The target was a DUF1292 domain-containing protein from Flammeovirga, possibly just one domain of it, and the site was a group of strands with their neighbouring loops. The binder was an antibody Fv. All structures and outcomes here came from computational prediction, and none was measured experimentally.

Target: MKTFKGVSIIDTDGKKKEFIIGAPFLGDESREIEEVYVEDWHQYPLVIVKTSLGEQHFADVAFEMLYEE

Starting Fv: VH: QVQLQQSGAELARPGASVKLSCKASGYDFEFNIMQWLKQRPGQGLEWIGAILPSNGVTKFTQKFKDKATLTADKSSTTAYMQLSSLASEDSAVYYCARPYTPRSPFAYWGQGTTLTVSS VL: QAVVTQESALTTSPGETVTLTCRSSTGAITEKDYANWVQEKPDHLFTGLIGGTSNRLPGVPARFSGSLIGDKAALIITGAQTEDEAIYFCALVGKDEDVFGGGTKLTVL

Folding the sequences together gives this model.
């Protein structure tokens, strides 16, 4: 059975980033990732990473939902 | 605390350009959408567009697509809006605003910048 | 293209419940329109109140609530207070842009 664990994105610069629930946001140990989800933003997907210190937004990115095995 | 501090009032001549600023603090500026709005007496509020500072992606209302240019400086946590080819209808108060969530796009507002375009 | 229409003015008294409404020219407002309510007080002091139709923003007093009523979005102020005298804007999230109503001037006696 698979459990949702996070999102990986490829930003406009071609760089891959992963957002895993419970992990630090982009290596920032002060910001633990609490939720990751996708919402419509003007009919385009907006990837939202919610941390202990607030939300972060990613637009115009390719993304993949990640699951634990 | 989230704070959005906008630049001071502007007086401009028709045909000129102006660059307005919005200095942000108290949140992660790079990864949060910044929006711009226009308020004229009797015209209400108009959504101009938005920028994501991290990668420079923008969206605009069609009316403003050729009027406004949005940029952001991550190091100074400042968003900018340049208005070109100024005309009398560009006289207004301009606001920056940021979301709380994507469904709550207008949660936090700057104090506004008054632009007067006169001959 | 959408036009968002609000009452131009409403009058209430302290302690009363008042409902402000928001209507779209393109049809019934639904949850997908993510109706937002914003308060403007004198000297251009704007504060977000409600987002996503009914979600009260942090720090907003509990007397403010949002809902859909029929084809309209509504801002409900239960037990209005004198400091609630302000202009209230409705905004809908559109296809390529967000659209604001003309604003409702609320007078509290």
């Amino acid at each position: 059975m698979k459990t949702f664990k996070g999102v990986s994105i490829i930003d406009t610069d071609g760089k891959k980033k992963e957002f895993i629930i419970g992990a630090p946001f982009l290596g920032d140990e002060s910001r633990e990732i609490e939720e990751v989800y996708v919402e419509d933003w003007h009919q385009y997907p907006l990837v939202i990473v919610k941390t202990s210190l607030g939300e972060q937004h990613f637009a115009d990115v390719a993304f993949e939902m990640l699951y634990e095995e | 605390q989230v704070q959005l501090q906008q630049s001071g009032a502007e007086l401009a001549r028709p045909g000129a350009s102006v660059k307005l600023s919005c200095k942000a603090s108290g949140y992660d500026f790079e990864f949060n959408i910044m929006q711009w709005l226009k308020q004229r007496p009797g015209q209400g509020l108009e959504w101009i567009g938005a920028i994501l500072p991290s990668n420079g992606v923008t969206k605009f209302t069609q009316k403003f697509k050729d009027k406004a240019t949005l940029t952001a400086d991550k190091s100074s946590t400042t968003a900018y809006m340049q208005l070109s080819s100024l005309a009398s209808e560009d006289s207004a108060v301009y606001y920056c605003a940021r979301p709380y969530t994507p469904r709550s796009p207008f949660a936090y507002w700057g104090q506004g910048t008054t632009l007067t375009v006169s001959s | 293209q959408a036009v968002v229409t609000q009452e131009s003015a409403l009058t209430t008294s302290p302690g009363e419940t008042v409902t402000l409404t928001c209507r779209s020219s393109t049809g019934a407002i639904t949850e997908k329109d993510y109706a937002n309510w914003v308060q403007e007080k004198p000297d251009h002091l704007f504060t977000g109140l409600i987002g996503g139709t009914s979600n009260r923003l942090p720090g907003v007093p509990a007397r403010f609530s949002g809902s859909l009523i029929g084809d309209k979005a509504a801002l409900i102020i239960t037990g209005a207070q004198t400091e609630d005298e302000a202009i209230y804007f409705c905004a809908l999230v559109g296809k390529d842009e967000d659209v604001f109503g003309g604003g409702t001037k609320l007078t509290v006696l």

Numbering runs sequentially along each chain, not by an antibody scheme. Binder residues carry VH or VL, and unlabelled residues are the target's.

At the start, CDR-H1 lay against F25, L26 and the E55 to F58 strand, and reached W41 and L46. CDR-H2 covered W41, Y44 and H57 to D60, while CDR-H3 met E39, L46, I48 and E55. Each mutant was built on and compared with the best design so far, called the reference.

VH D28L/VL E97D replaced a CDR-H1 aspartate salt-bridged to R31 and a CDR-L3 glutamate that grazed H42. The pair was expected to help and became the reference. VH L28 packed against F25, R31 and Q56, VH N32 gained a hydrogen bond to Q56, and the VL D96 backbone gained one to H42. VL D97 still only grazed H42. Covering F25 may have been worth more than an exposed salt bridge, though neither swap was tested alone.

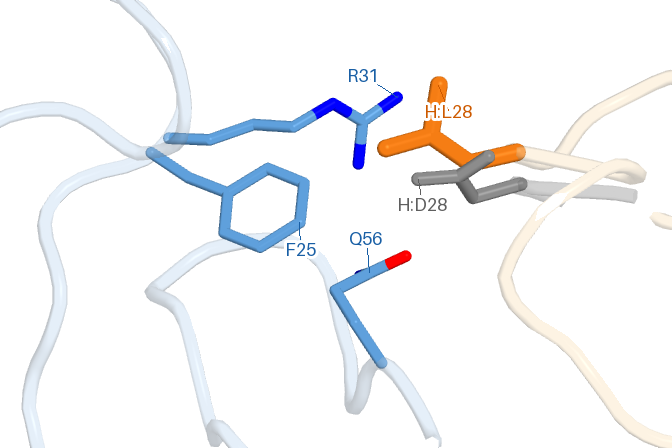
VH D28L beside F25, R31 and Q56, with the old side chain gray, the new one orange and target residues blue. These views use one predicted model apiece and draw its polar contacts as dashes; the text follows the consensus of the predictions, so the two can differ.

In VH F31I/V57P, the original phenylalanine lay against F25, L26, Q56 and F58, with a backbone hydrogen bond to H57, and the valine touched Y44 and D60. This mutant was expected to hurt badly. No reliable pose emerged. Losing the ring or forcing proline into CDR-H2 could each have been responsible.

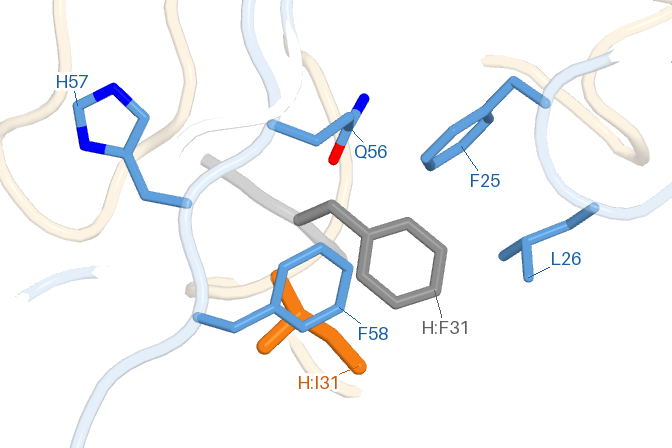
VH F31I with F25, L26, Q56, H57 and F58.

VH L28D/I33L restored the aspartate in place of the leucine on F25, R31 and Q56, and changed an isoleucine that packed on W41, L46 and H57. The prediction was that it would hurt. The R31 salt bridge returned, but the F25 contact and the VH N32 bond to Q56 went. VH L33 kept its backbone bond to H57 without packing against it. Both positions lost packing, so either could have contributed.

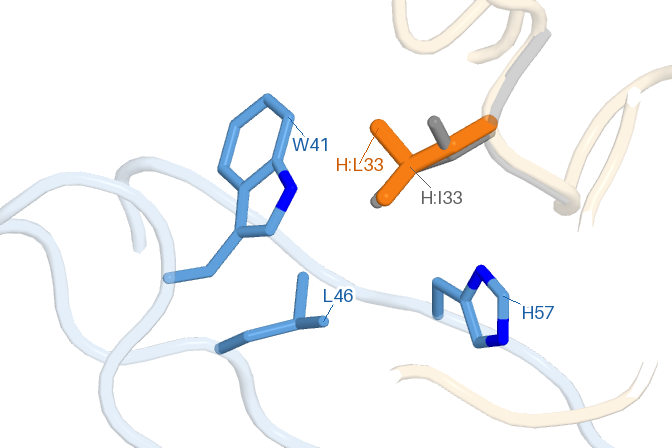
VH I33L with W41, L46 and H57.

VH S54K/VL G94L changed a serine with no stable target contact and a glycine that brushed H42. It was expected to hurt. The lysine formed a salt bridge with D11 but sat near the like charge of K17, and the leucine added little. Hydrogen bonds from VH N32 to Q56, VH N55 to D11 and VL K95 to Q43 disappeared. The new charge pair apparently did not cover those costs.

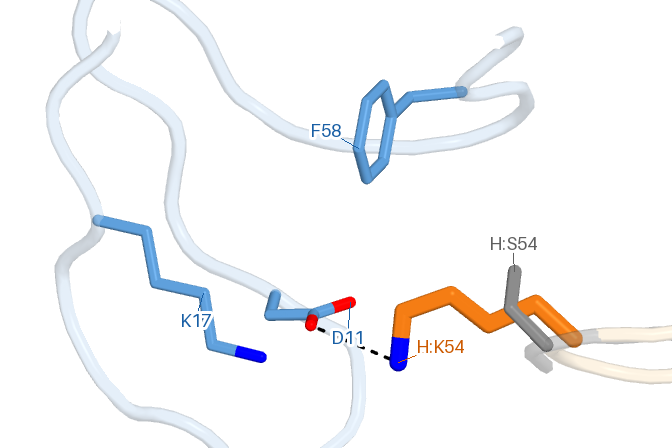
VH S54K with D11, K17 and F58.

VH I33W put tryptophan where isoleucine had fitted against W41, L46 and H57. On its own, this swap was expected to hurt severely. The complex could not be modelled with confidence, probably because the indole was too bulky for that space.

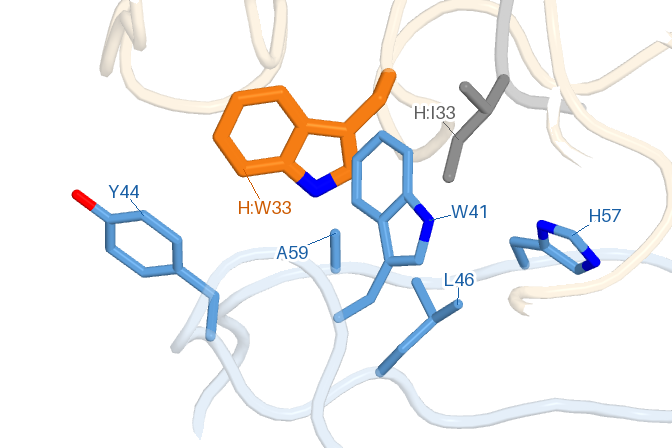
VH I33W with W41, Y44, L46, H57 and A59.

VH S54N returned to the serine that had no steady partner. Asparagine there was expected to hurt. It only skimmed D11 and T12, while VH N55 traded its D11 hydrogen bond for packing on T12. The VH N32 bond to Q56 and the VH K59 bond to the H42 backbone also went. As with lysine, a larger residue seemed to unsettle its neighbour.

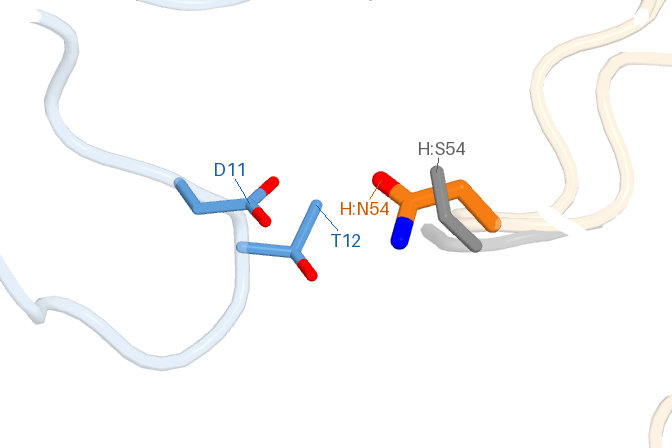
VH S54N with D11 and T12.

VH I33L/L52Y combined a swap at the isoleucine on W41, L46 and H57 with one at the leucine on H57, F58 and A59. Together they were expected to hurt a great deal. The tyrosine kept the leucine's partners and hydrogen-bonded to the H57 backbone, but VH L33 lost both its packing and its backbone bond there. Bonds to D11 and Q43 went too, as did that from VH K59 to H42. The ring may have crowded VH L33 away from the strand.

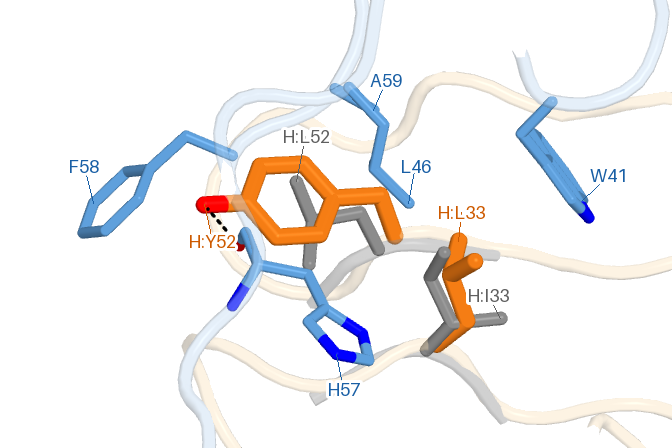
VH L52Y and VH I33L with W41, L46, H57, F58 and A59.

VH L28Y/VL D96Q altered the leucine on F25, R31 and Q56, and an aspartate hydrogen-bonded to Q43 and, through its backbone, to H42. The mutant was expected to hurt. Tyrosine reached no new partners, and glutamine kept the H42 bond but merely packed on Q43. VH N32 lost its bond to Q56 and VH K59 let go of H42, so weaker polar anchoring was a plausible cause.

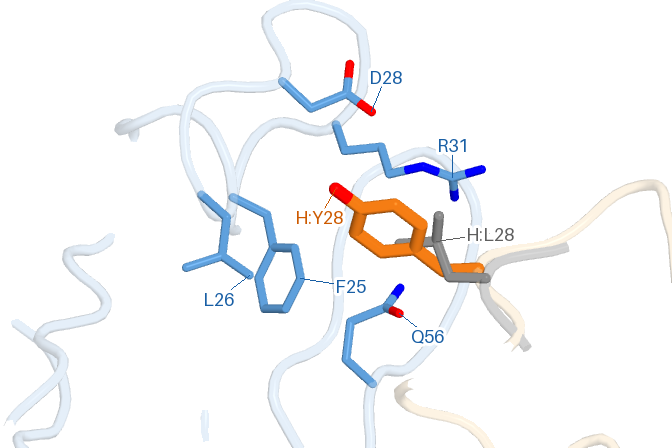
VH L28Y with the target's F25, L26, D28, R31 and Q56.

VH I33N/T101L replaced the isoleucine on W41, L46 and H57 and a CDR-H3 threonine resting on E55. This was expected to hurt heavily, and it gave no trustworthy pose. A polar amide against hydrophobic residues and a leucine beside a carboxylate both looked like poor matches, but their effects could not be separated.

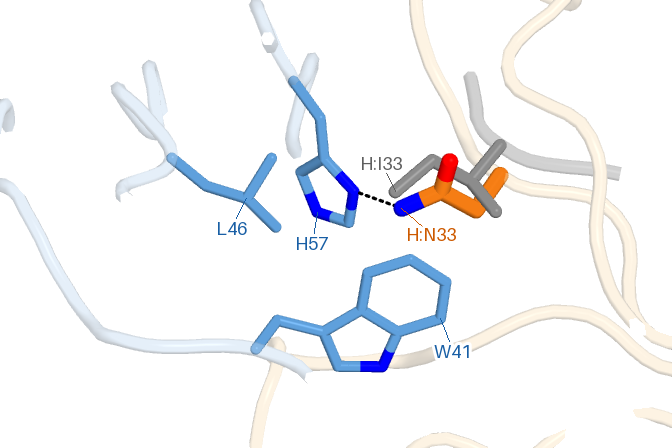
VH I33N with W41, L46 and H57.

VH L52V/K59G shortened the leucine on H57, F58 and A59 and removed a lysine that lay along W41, H42 and Y44 and bonded to the H42 backbone. These swaps were expected to hurt. Valine touched W41 instead, glycine made almost no contact, and hydrogen bonds to D11 and Q43 were lost. The shorter residues probably could not span this surface.

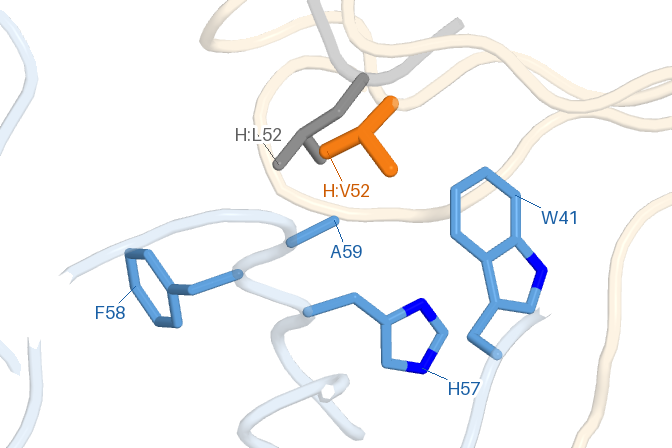
VH L52V with W41, H57, F58 and A59.

VH F31I/I33R changed both the ring against F25, L26, Q56 and F58 and the isoleucine against W41, L46 and H57. It was expected to hurt greatly. No dependable pose was found, as might follow from removing an aromatic contact while pushing a charge into a hydrophobic patch.

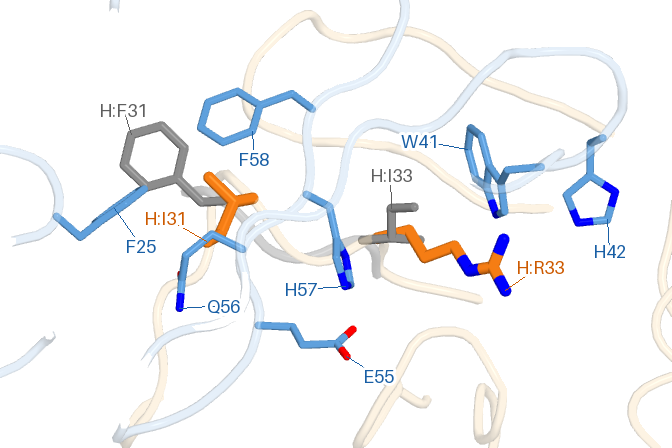
VH F31I/I33R laid onto the reference pose, with F25, W41, H42, E55, Q56, H57 and F58.

VH N55S/VL G94L swapped an asparagine hydrogen-bonded to D11 and the A59 backbone, plus the glycine near H42. The combination was expected to hurt. Serine, presumably too short, made neither bond, and leucine again only brushed H42. The backbone bond between VL K95 and Q43 vanished, as in the earlier mutant carrying VL G94L.

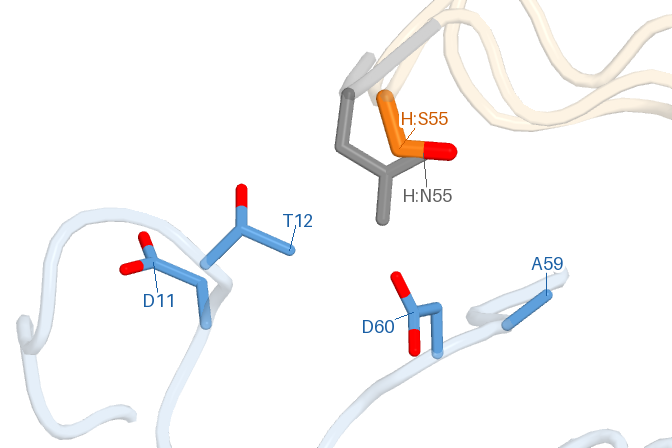
VH N55S with D11, T12, A59 and D60.

VH V57L lengthened the valine that touched Y44 and D60. This single swap was expected to hurt. Leucine kept Y44 but exchanged D60 for A59, and VH N55 lost its D11 bond. Small gains appeared at E39 and H42, so the contacts did not clearly explain the result.

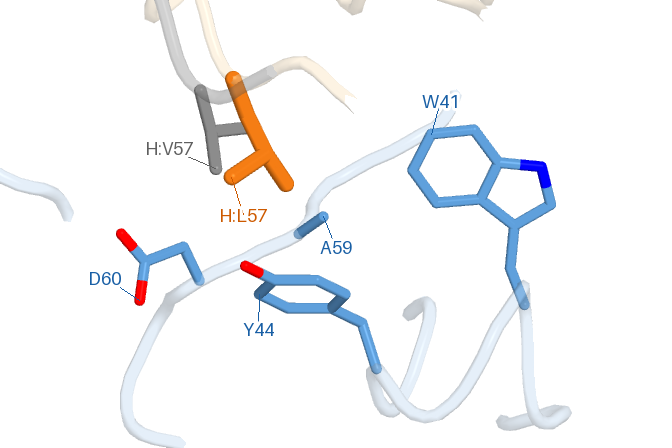
VH V57L with W41, Y44, A59 and D60.

VH L28G/Y100E stripped the side chain from the leucine on F25, R31 and Q56 and replaced a tyrosine at the edge of E55. The mutant was expected to hurt sharply and could not be placed reliably. Lost packing on F25 and repulsion from E55 were both possible reasons.

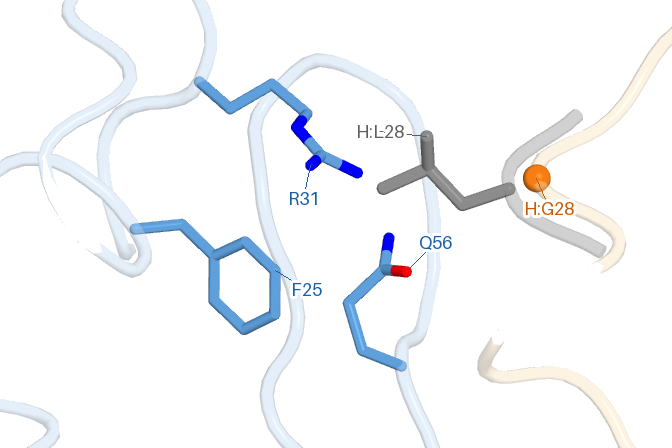
VH L28G with F25, R31 and Q56.

VH P102Y replaced a CDR-H3 proline that sat on L46 and I48. It was expected to help, and this mutant became the reference. Tyrosine kept both contacts, extended to E39 and W41, and hydrogen-bonded to the D40 backbone, while its own backbone bonded to E55. The larger ring likely filled space that proline had left open. VH N55 lost its D11 bond here too, so that bond was evidently dispensable.

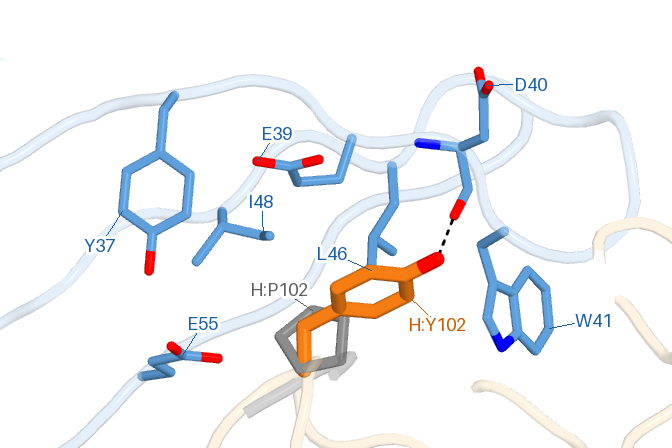
VH P102Y with Y37, E39, D40, W41, L46, I48 and E55.

VH F31L exchanged the ring on F25, L26, Q56 and F58 for an aliphatic side chain. The swap was expected to hurt substantially. Leucine kept most partners and the backbone bond to H57, but missed L26, and VH L28 came off F25. Being the only change, it suggested that the ring's size and flat shape held this corner together.

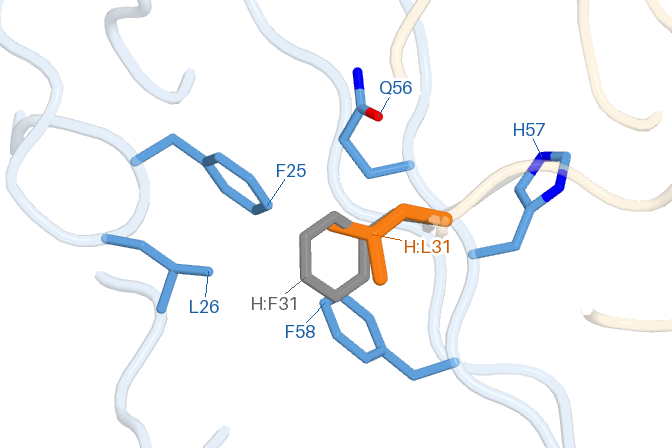
VH F31L with F25, L26, Q56, H57 and F58.

VH V57F/P99N changed the valine on Y44 and D60 and a proline in slight contact with H57. The pair was expected to help and became the reference. Phenylalanine spanned W41, Y44, A59 and D60, while asparagine stayed marginal. VL G94 and VL D98 gained hydrogen bonds to H42, though VL K95 lost one and VH I33 lost its contacts with H57. The ring may have offered coverage that leucine could not, but VH P99N may also have contributed by relaxing CDR-H3.

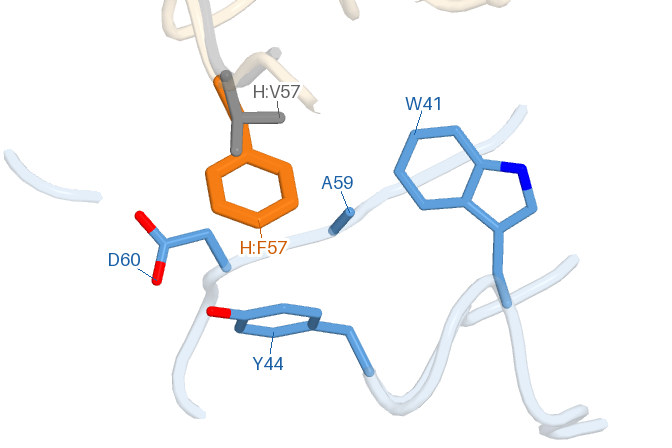
VH V57F with W41, Y44, A59 and D60.

That mutant was the best overall, carrying VH D28L/V57F/P99N/P102Y and VL E97D. It was predicted to bind far better than the start, with a confidently modelled interface in which VH Y102 had settled against Y37, E39 and I48.

Final Fv: VH: QVQLQQSGAELARPGASVKLSCKASGYLFEFNIMQWLKQRPGQGLEWIGAILPSNGFTKFTQKFKDKATLTADKSSTTAYMQLSSLASEDSAVYYCARNYTYRSPFAYWGQGTTLTVSS VL: QAVVTQESALTTSPGETVTLTCRSSTGAITEKDYANWVQEKPDHLFTGLIGGTSNRLPGVPARFSGSLIGDKAALIITGAQTEDEAIYFCALVGKDDDVFGGGTKLTVL

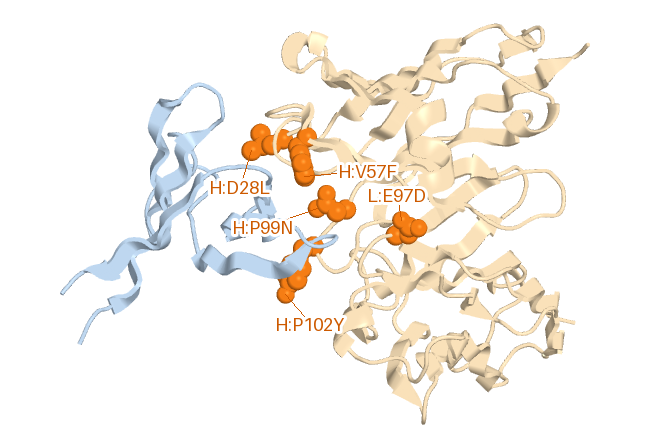
The final complex, with the target pale blue, the binder pale orange and side chains that differ from the start as orange spheres.

Overall, the predictions favored broad hydrophobic coverage of this site. The clearest preferences were phenylalanine at VH 31 against F25, L26 and F58, a compact isoleucine at VH 33 against W41 and L46, and tyrosine at VH 102 near E39 and I48. With less certainty, since they were tested in pairs, they favored leucine at VH 28 and VH 52, phenylalanine at VH 57 and a long lysine at VH 59. Around that core they kept polar residues: VH N32 for E55 and Q56, VH N55 for the A59 backbone, and VL D96 and VL D98 for the H42/Q43 loop. The changes to avoid were removing the ring at VH 31, putting a bulky or polar residue at VH 33, enlarging VH S54, and trading packing for an exposed salt bridge.